# Mutating a nanobody against a Chryseobacterium sorting domain protein

The target is a secretion system C-terminal sorting domain-containing protein from Chryseobacterium.

Target sequence: MKNLTTIFILLFLSLFSTSFTDHQNQWENEITECGLRMKFVKLRKTQEFEVPCKSQTKKFVIDYQLNNETVKLNFYNKSKKLIQSAELSGISKKEVSLDYSGSFVVQISSKGGTGSVVIRTN

Starting nanobody, numbered sequentially along the chain: QVQLQESGGGLVQSGGSLRLSCAASRNISSFDIMGWYRQAPGNQRELVASIFFGGDTDYVDSVKGRFTISRDIAENTVYLQMNSLNPEDTAVYYCKGLYFRGFYRYDYWGKGTQVTVSS

Predicted complex (target, then binder):
Amino acid sequence: MKNLTTIFILLFLSLFSTSFTDHQNQWENEITECGLRMKFVKLRKTQEFEVPCKSQTKKFVIDYQLNNETVKLNFYNKSKKLIQSAELSGISKKEVSLDYSGSFVVQISSKGGTGSVVIRTN
Amino acid sequence: QVQLQESGGGLVQSGGSLRLSCAASRNISSFDIMGWYRQAPGNQRELVASIFFGGDTDYVDSVKGRFTISRDIAENTVYLQMNSLNPEDTAVYYCKGLYFRGFYRYDYWGKGTQVTVSS
């Protein structure tokens, strides 16, 4: 139970600072079979998600609605080899092909992007 | 079904101001993004301003400092305050709302309101 005191202190500091008034609920995500959706405000931290995918599908849609700040996606295989990347801004769709079948890791990063990014099959 | 209705357009002299309203038939906090687009004759519809679910706003460069997007959740309305209008702002202005339900995006458009800026 090493985290009880640490958790309480972090929660307590968050409750005492104005940060909870400005930055609460700045991130949401959902992972499903061969899919990931993310919603965020002023993303500045790199995040990674493992997406289970048993299908042999290699074609994905990236559907996004972002401000003008660039959001970068990197796709890695299970051995952490980069298999694809995309740079996103504004509101659009892209199709991507992964030269890879199976579960993959999505890394997302930005210098302050806000909005939603969805990765799914057709 | 979601419906969006714009109002507040009209004829205004250069240098003038207008405020557009977009009334929604459902709670506007359920949209991930609401925004204003415009279309001048012979042009493609272009984004003007957006307001995101967290309250952050974004603008195209040509309207920064002149236009302000805002919302009133209690009134289910999004506004576009347009100051220092010039003839190049003449267009039909459309309200748009977007959200994801699950992994699919849904968009809703208003029918538009005409803004005409005379010299």

All structures and effects on binding here are computed predictions, and none has been measured.

## 1. Phenylalanine 103 to glycine

Changing the nanobody's phenylalanine 103 to glycine is predicted to destabilize the complex severely. This CDR3 ring lies against the target's Thr32, Gly35, Leu36, Arg37, Val118 and Arg120, while its backbone hydrogen-bonds to Arg120. With glycine, no reliable binding mode emerges, which suggests that the ring anchors the loop on these strands. The starting design remains the parent sequence.

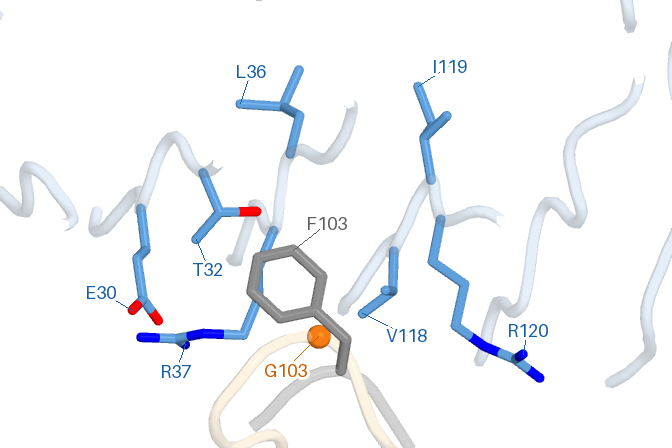
Phenylalanine 103 to glycine near target Leu36, Arg37, Val118 and Arg120, with the old side chain gray, the new one orange and target residues blue. Dashes in these pictures mark polar contacts in a single prediction; the text goes by what most predictions agree on, which may be fewer bonds.

## 2. Aspartate 32 to methionine

With aspartate 32 to methionine in CDR1, predicted binding is far weaker. The aspartate forms a salt bridge with target Lys39 and a hydrogen bond to target Gln65. Uncharged methionine cannot replace that salt bridge, a likely reason the variant cannot be placed on the target with confidence. Aspartate stays.

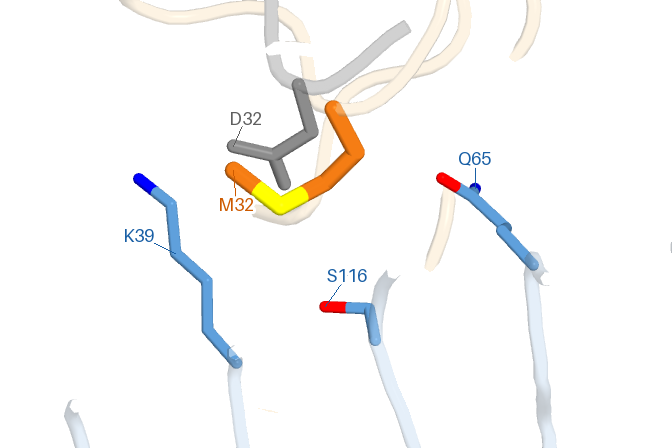
Aspartate 32 to methionine beside target Lys39 and Gln65.

## 3. Arginine 105 to valine

Arginine 105 to valine, in CDR3, scores far below the parent sequence. The arginine pairs with the target's Asp63 and hydrogen-bonds to the backbone of its Tyr64. Valine offers neither the reach nor the charge, and the docking becomes uncertain, so the mutation is dropped.

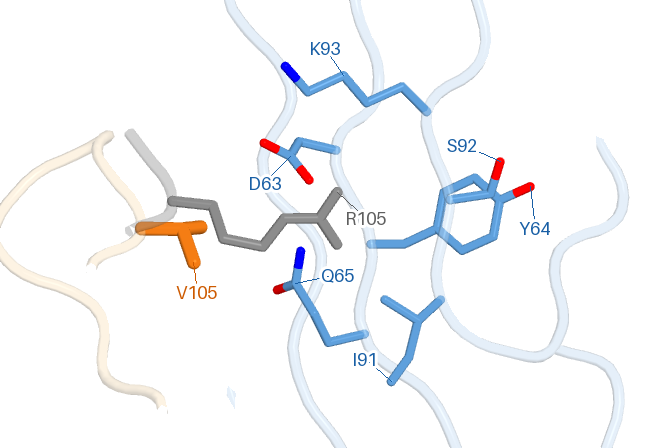
Arginine 105 to valine beside target Asp63 and Tyr64.

## 4. Methionine 34 to valine and aspartate 58 to asparagine

This variant combines methionine 34 to valine in CDR1 with aspartate 58 to asparagine in CDR2, and the modelled interface improves. Neither residue at 34 makes lasting contact with the target. Asp58 rests on target Asn67 and Asn68 and hydrogen-bonds to the latter, whereas Asn58 only grazes them. Elsewhere, the nanobody's Asp56 gains target Thr114, and its Leu98 loses target Gln65.

These contacts do not explain the gain, and the two mutations cannot be separated here. Both enter the parent sequence.

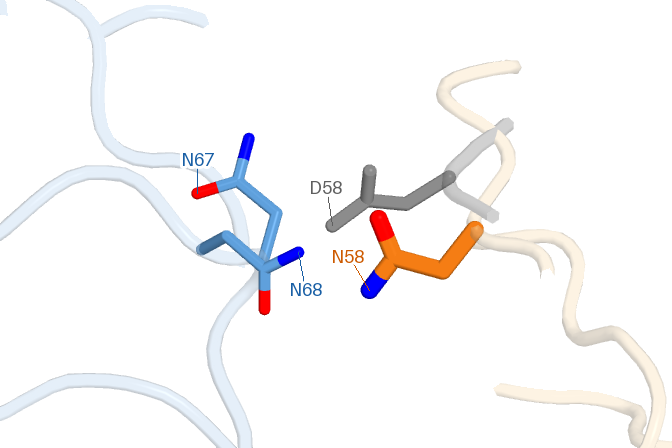
Aspartate 58 to asparagine beside target Asn67 and Asn68.

## 5. Aspartate 56 to tyrosine

Aspartate 56 to tyrosine leaves predicted binding about the same. This CDR2 aspartate touches the target's loop residues Lys42 and Thr114, hydrogen-bonding to the threonine. Tyrosine lies against target Val41 and Lys42 instead, and the nanobody's Leu98 picks up target Ile91. New packing may simply offset the lost hydrogen bond. The parent sequence keeps Asp56.

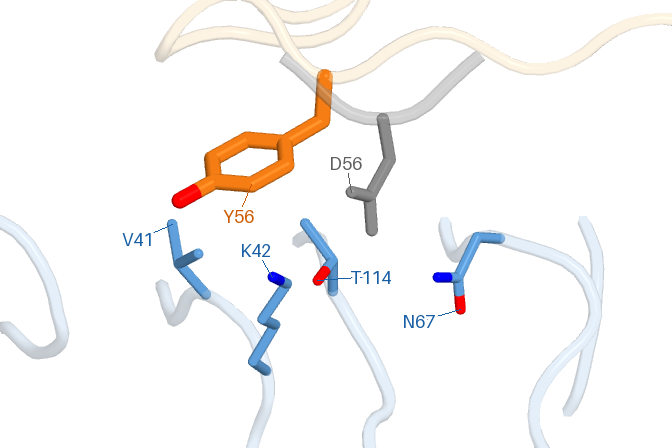
Aspartate 56 to tyrosine among target Val41, Lys42 and Thr114.

## 6. Glycine 54 to asparagine

Glycine 54 to asparagine, also in CDR2, is predicted to stabilize the complex. Glycine hardly reaches target Val41, while asparagine settles against it, plausibly covering some exposed nonpolar surface. Other contacts shift too: the nanobody's Leu98 and Phe103 gain target Gln65 and Glu30, respectively. Its Phe53 loses target Phe40 and Gly115, and its Asp56 loses the hydrogen bond to Thr114. Asn54 is carried forward.

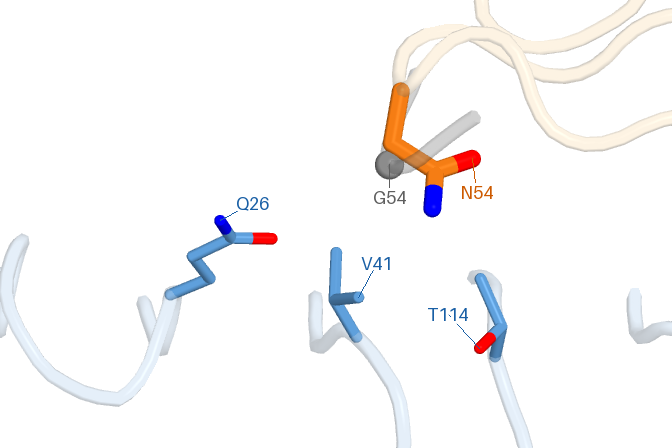
Glycine 54 to asparagine beside target Val41.

## 7. Isoleucine 33 to serine

The variant with isoleucine 33 to serine in CDR1 is predicted to bind more tightly. Isoleucine leans on target Gln65 and Ile91; serine hydrogen-bonds to Gln65, while the neighbouring Asp32 gives up its own hydrogen bond to that residue. The nanobody's Phe52, Asn58 and Phe100 gain contact with target Gln65, Asn67 and Tyr64, respectively.

A small polar side chain may suit the glutamine's amide while letting the surrounding loops sit closer. Ser33 joins the parent sequence.

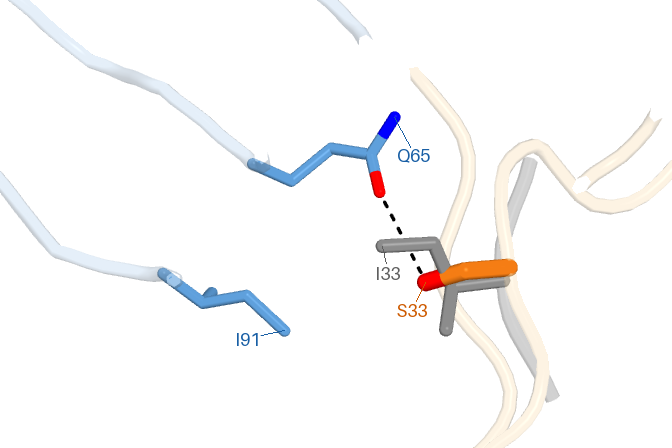
Isoleucine 33 to serine beside target Gln65 and Ile91.

## 8. Phenylalanine 53 to methionine

When phenylalanine 53 to methionine is introduced in CDR2, the modelled interface deteriorates. In the current parent sequence, the ring covers target Lys39, Val41 and Gly115, but methionine only brushes Lys39. The flexible side chain may occupy space without contributing useful packing, with no new contacts elsewhere to compensate. Phe53 is retained.

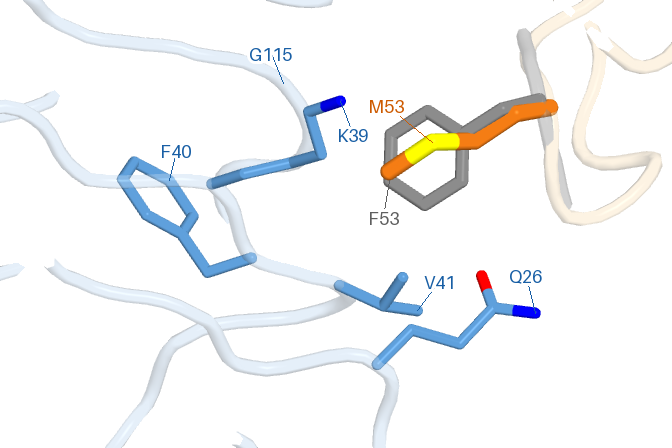
Phenylalanine 53 to methionine near target Lys39, Val41 and Gly115.

## 9. Asparagine 58 to aspartate

Asparagine 58 to aspartate, a reversion in CDR2, scores level with the parent sequence. Asparagine contacts target Asn67, and aspartate adds Asn68, with hydrogen bonds that include one to its backbone. Such bonds to a loop may be worth little more than the bonds to water they replace.

This hints that Val34 drove the gain in variant 4, although the background has since changed. Asn58 stays.

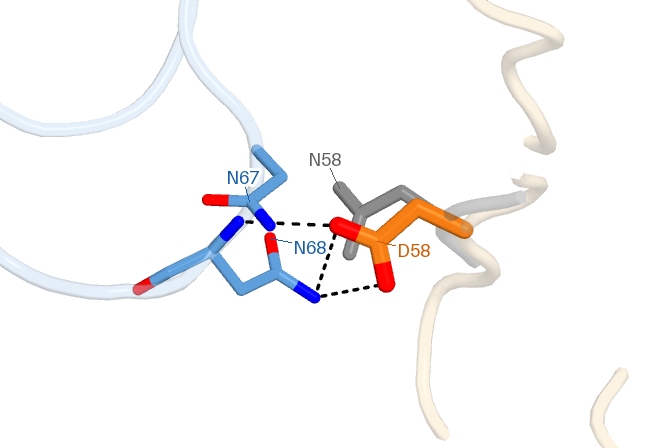
Asparagine 58 to aspartate beside target Asn67 and Asn68.

## 10. Leucine 98 to tyrosine

For leucine 98 to tyrosine in CDR3, predicted binding is much weaker. Leucine contacts both Gln65 and Ile91 of the target, while tyrosine keeps only Ile91. The nanobody's Asp32 recovers its hydrogen bond to Gln65, but its Phe52 loses Gln65, and both Phe100 and Arg105 lose target Tyr64. The larger ring probably fits poorly and disturbs its neighbours, and leucine remains.

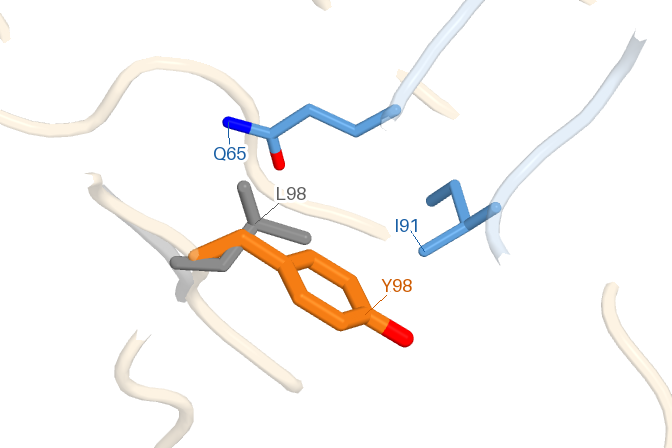
Leucine 98 to tyrosine beside target Gln65 and Ile91.

## 11. Serine 33 to threonine

Serine 33 to threonine is predicted to destabilize the complex. The hydrogen bond to target Gln65 survives, yet the nanobody's Leu98 loses target Ile91, and its Phe100 and Arg105 lose target Tyr64. Arg105 also ends up near the like-charged Lys93 of the target.

Threonine and the original isoleucine both branch at the beta carbon, so this position may have little room for a branch. Serine is kept.

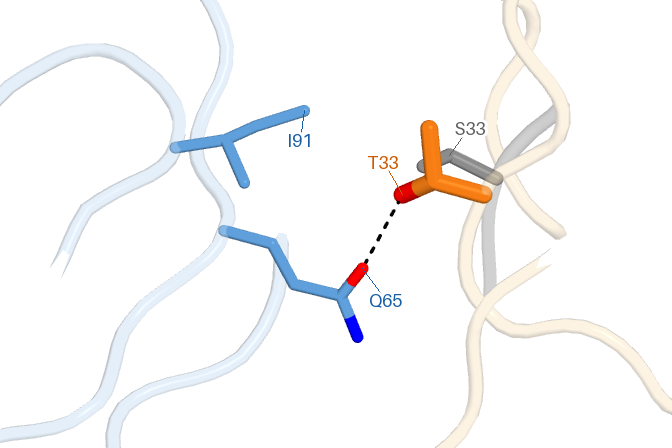
Serine 33 to threonine beside target Gln65 and Ile91.

## 12. Leucine 98 to asparagine and arginine 105 to serine

Together, leucine 98 to asparagine and arginine 105 to serine score below the parent sequence. Asn98 hydrogen-bonds to target Gln65 but no longer reaches Ile91. Ser105 hydrogen-bonds to target Asp63, without the arginine's salt bridge or its bonds to the backbone of target Tyr64 and Ser92. The nanobody's Phe52 and Phe100 also lose Gln65 and Tyr64, respectively.

The new hydrogen bonds seem a poor trade, though either mutation could be responsible. Neither is kept.

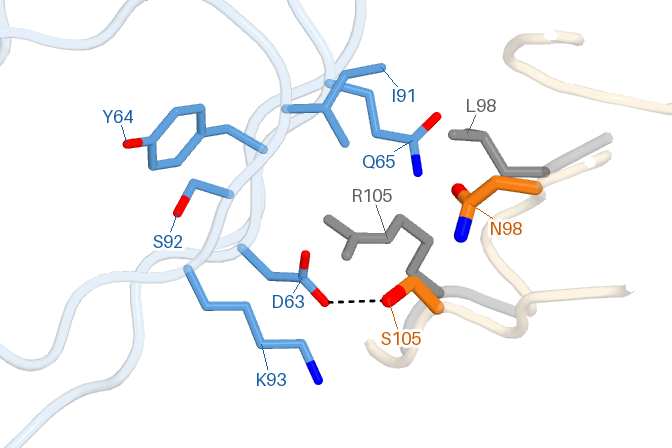
Arginine 105 to serine and leucine 98 to asparagine near target Asp63, Gln65 and Ile91.

## 13. Aspartate 56 to serine and glycine 102 to isoleucine

With aspartate 56 to serine in CDR2 and glycine 102 to isoleucine in CDR3, the modelled interface deteriorates sharply. Position 56 has only marginal contact before and after. Gly102 just skims target Arg37, whereas isoleucine spreads over target Glu30, Ile31, Thr32, Gly35, Leu36 and Arg37. The nanobody's Phe103 loses Glu30, Gly35 and Leu36, and its Arg105 approaches target Lys93.

Isoleucine appears to compete with Phe103 for the same surface, although its effect is not isolated. Both mutations are discarded.

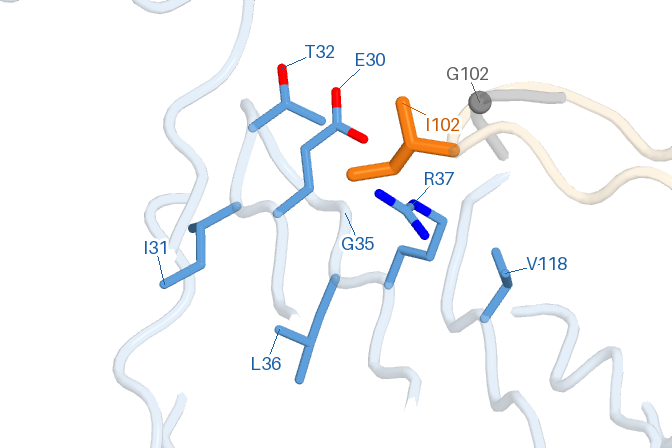
Glycine 102 to isoleucine near target Glu30, Thr32, Leu36 and Arg37.

## 14. Aspartate 32 to histidine

The nanobody carrying aspartate 32 to histidine is predicted to bind far more weakly. Histidine still touches target Lys39 and Gln65, but the salt bridge to the lysine is gone. Taken with the methionine variant, this suggests that the site needs a negative charge and that filling the space is not enough. Asp32 stays.

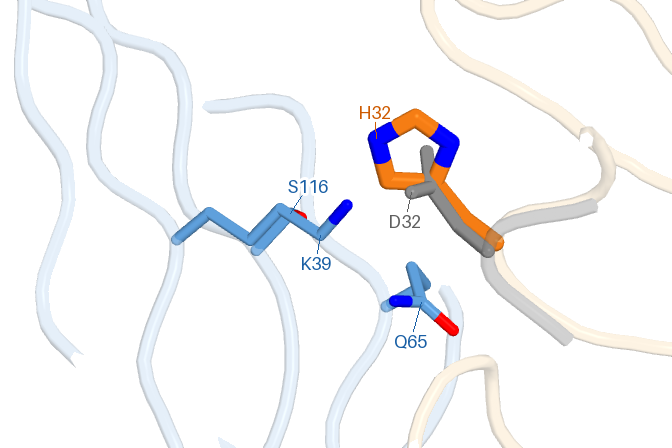
Aspartate 32 to histidine beside target Lys39 and Gln65.

## 15. Asparagine 54 to arginine and arginine 105 to histidine

Pairing asparagine 54 to arginine with arginine 105 to histidine makes predicted binding much weaker. Arg54 contacts target Val41, as asparagine does. His105 hydrogen-bonds to target Asp63 but lacks the salt bridge and the backbone bonds to target Tyr64 and Ser92. The nanobody's Asp56 regains its hydrogen bond to target Thr114, while its Phe100 loses Tyr64.

Losing Arg105 is the likelier cause, given the valine variant, but Arg54 may contribute. The parent sequence is unchanged.

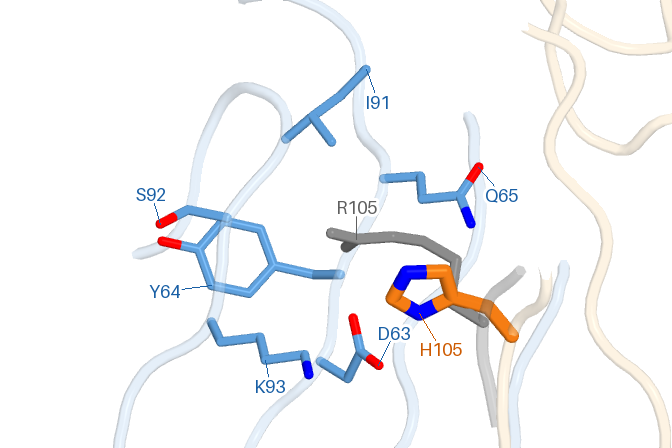
Arginine 105 to histidine near target Asp63, Tyr64 and Ser92.

## 16. Phenylalanine 53 to glycine

Phenylalanine 53 to glycine scores about the same as the parent sequence. The ring's contacts with target Lys39, Val41 and Gly115 disappear, as do those of the nanobody's Asn54 with Val41, Leu98 with Ile91 and Arg105 with the Tyr64 backbone. In exchange, the nanobody's Leu47 reaches target Ile91, its Phe52 reaches Gly115, and its Asp56 hydrogen-bonds to Asn67.

The ring is therefore dispensable in the model, perhaps because glycine allows a rearrangement that methionine does not. Phe53 nevertheless remains.

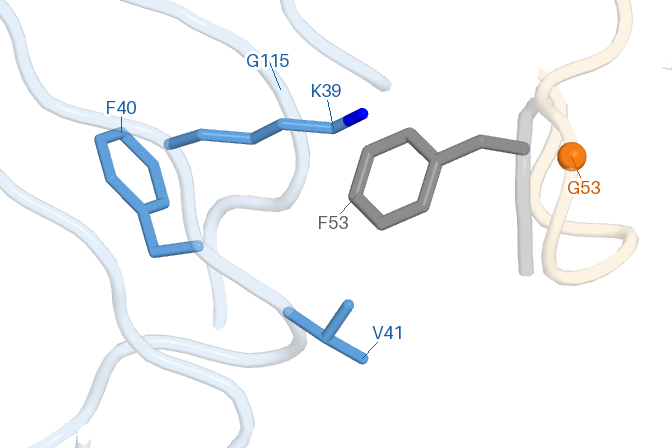
Phenylalanine 53 to glycine near target Lys39, Val41 and Gly115.

## 17. Phenylalanine 100 to tyrosine

Phenylalanine 100 to tyrosine in CDR3 has little effect on predicted binding. Both rings lie on target Asp63, Gln65, Ser116 and Val118. Tyrosine adds hydrogen bonds to Asp63 and to the backbone of target Tyr64 and Gln65, which may only repay the cost of stripping water from its hydroxyl. The parent sequence keeps phenylalanine.

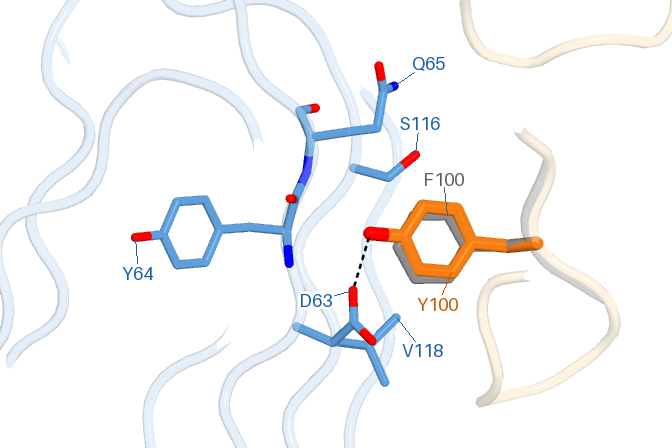
Phenylalanine 100 to tyrosine among target Asp63, Tyr64, Gln65 and Val118.

## 18. Lysine 96 to isoleucine

Lysine 96 to isoleucine, at the base of CDR3, is predicted to destabilize the complex. Lysine only grazes target Ile91, and isoleucine makes no persistent contact. The nanobody's Asp32 and Asp56 gain hydrogen bonds to target Gln65 and Thr114, but its Phe100 loses Tyr64 and its Arg105 loses the backbone bonds to Tyr64 and Ser92. The effect is presumably indirect, through the shape of CDR3, and lysine stays.

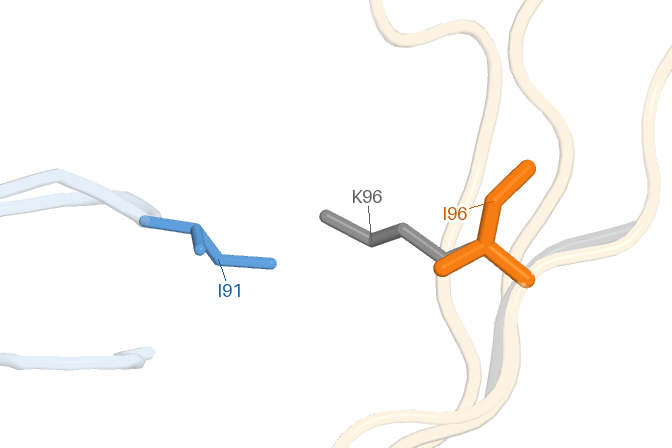
Lysine 96 to isoleucine near target Ile91.

## The resulting design and the target's preferences

The best design overall is variant 7, which carries isoleucine 33 to serine, methionine 34 to valine, glycine 54 to asparagine and aspartate 58 to asparagine. It scores far above the start, and its interface is predicted with confidence.

Final sequence: QVQLQESGGGLVQSGGSLRLSCAASRNISSFDSVGWYRQAPGNQRELVASIFFNGDTNYVDSVKGRFTISRDIAENTVYLQMNSLNPEDTAVYYCKGLYFRGFYRYDYWGKGTQVTVSS

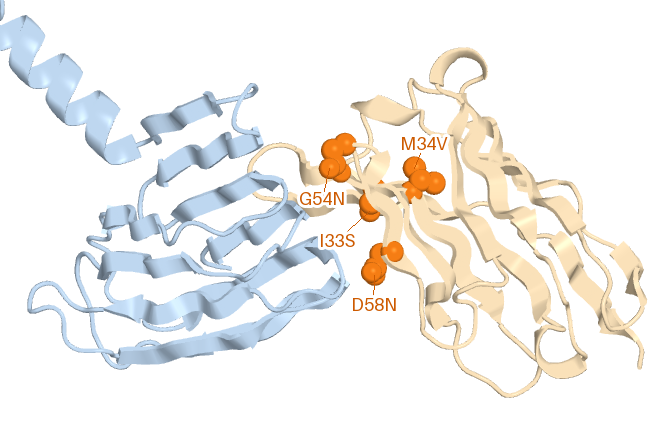
The whole final complex, with the target pale blue, the nanobody pale orange and the side chains that differ from the start as orange spheres.

The predictions favor a binder that meets the target's strands with complementary charges and well-fitted nonpolar side chains. That means aspartate at nanobody position 32 for target Lys39, and arginine at 105 for target Asp63 and the nearby backbone. It also means phenylalanine at 103, over the patch around target Leu36, Arg37, Val118 and Arg120.

Around target Gln65, the preferred nanobody residues are a small, unbranched serine at 33, leucine at 98 and an aromatic ring at 100, either phenylalanine or tyrosine. Asparagine at 54 is favored over glycine against target Val41. Nanobody positions 56 and 58, which face target loops, are more permissive, and 53 accepts phenylalanine or glycine but does worse with methionine.

The changes to avoid in the nanobody are removing either salt bridge or the Phe103 ring, branching at 33, tyrosine at 98, isoleucine at 96 and probably bulk at 102. Extra hydrogen bonds alone bring no predicted gain at 58 or 100, so the model seems to favor preserving the charge pairs and the seating of CDR3 over adding contacts.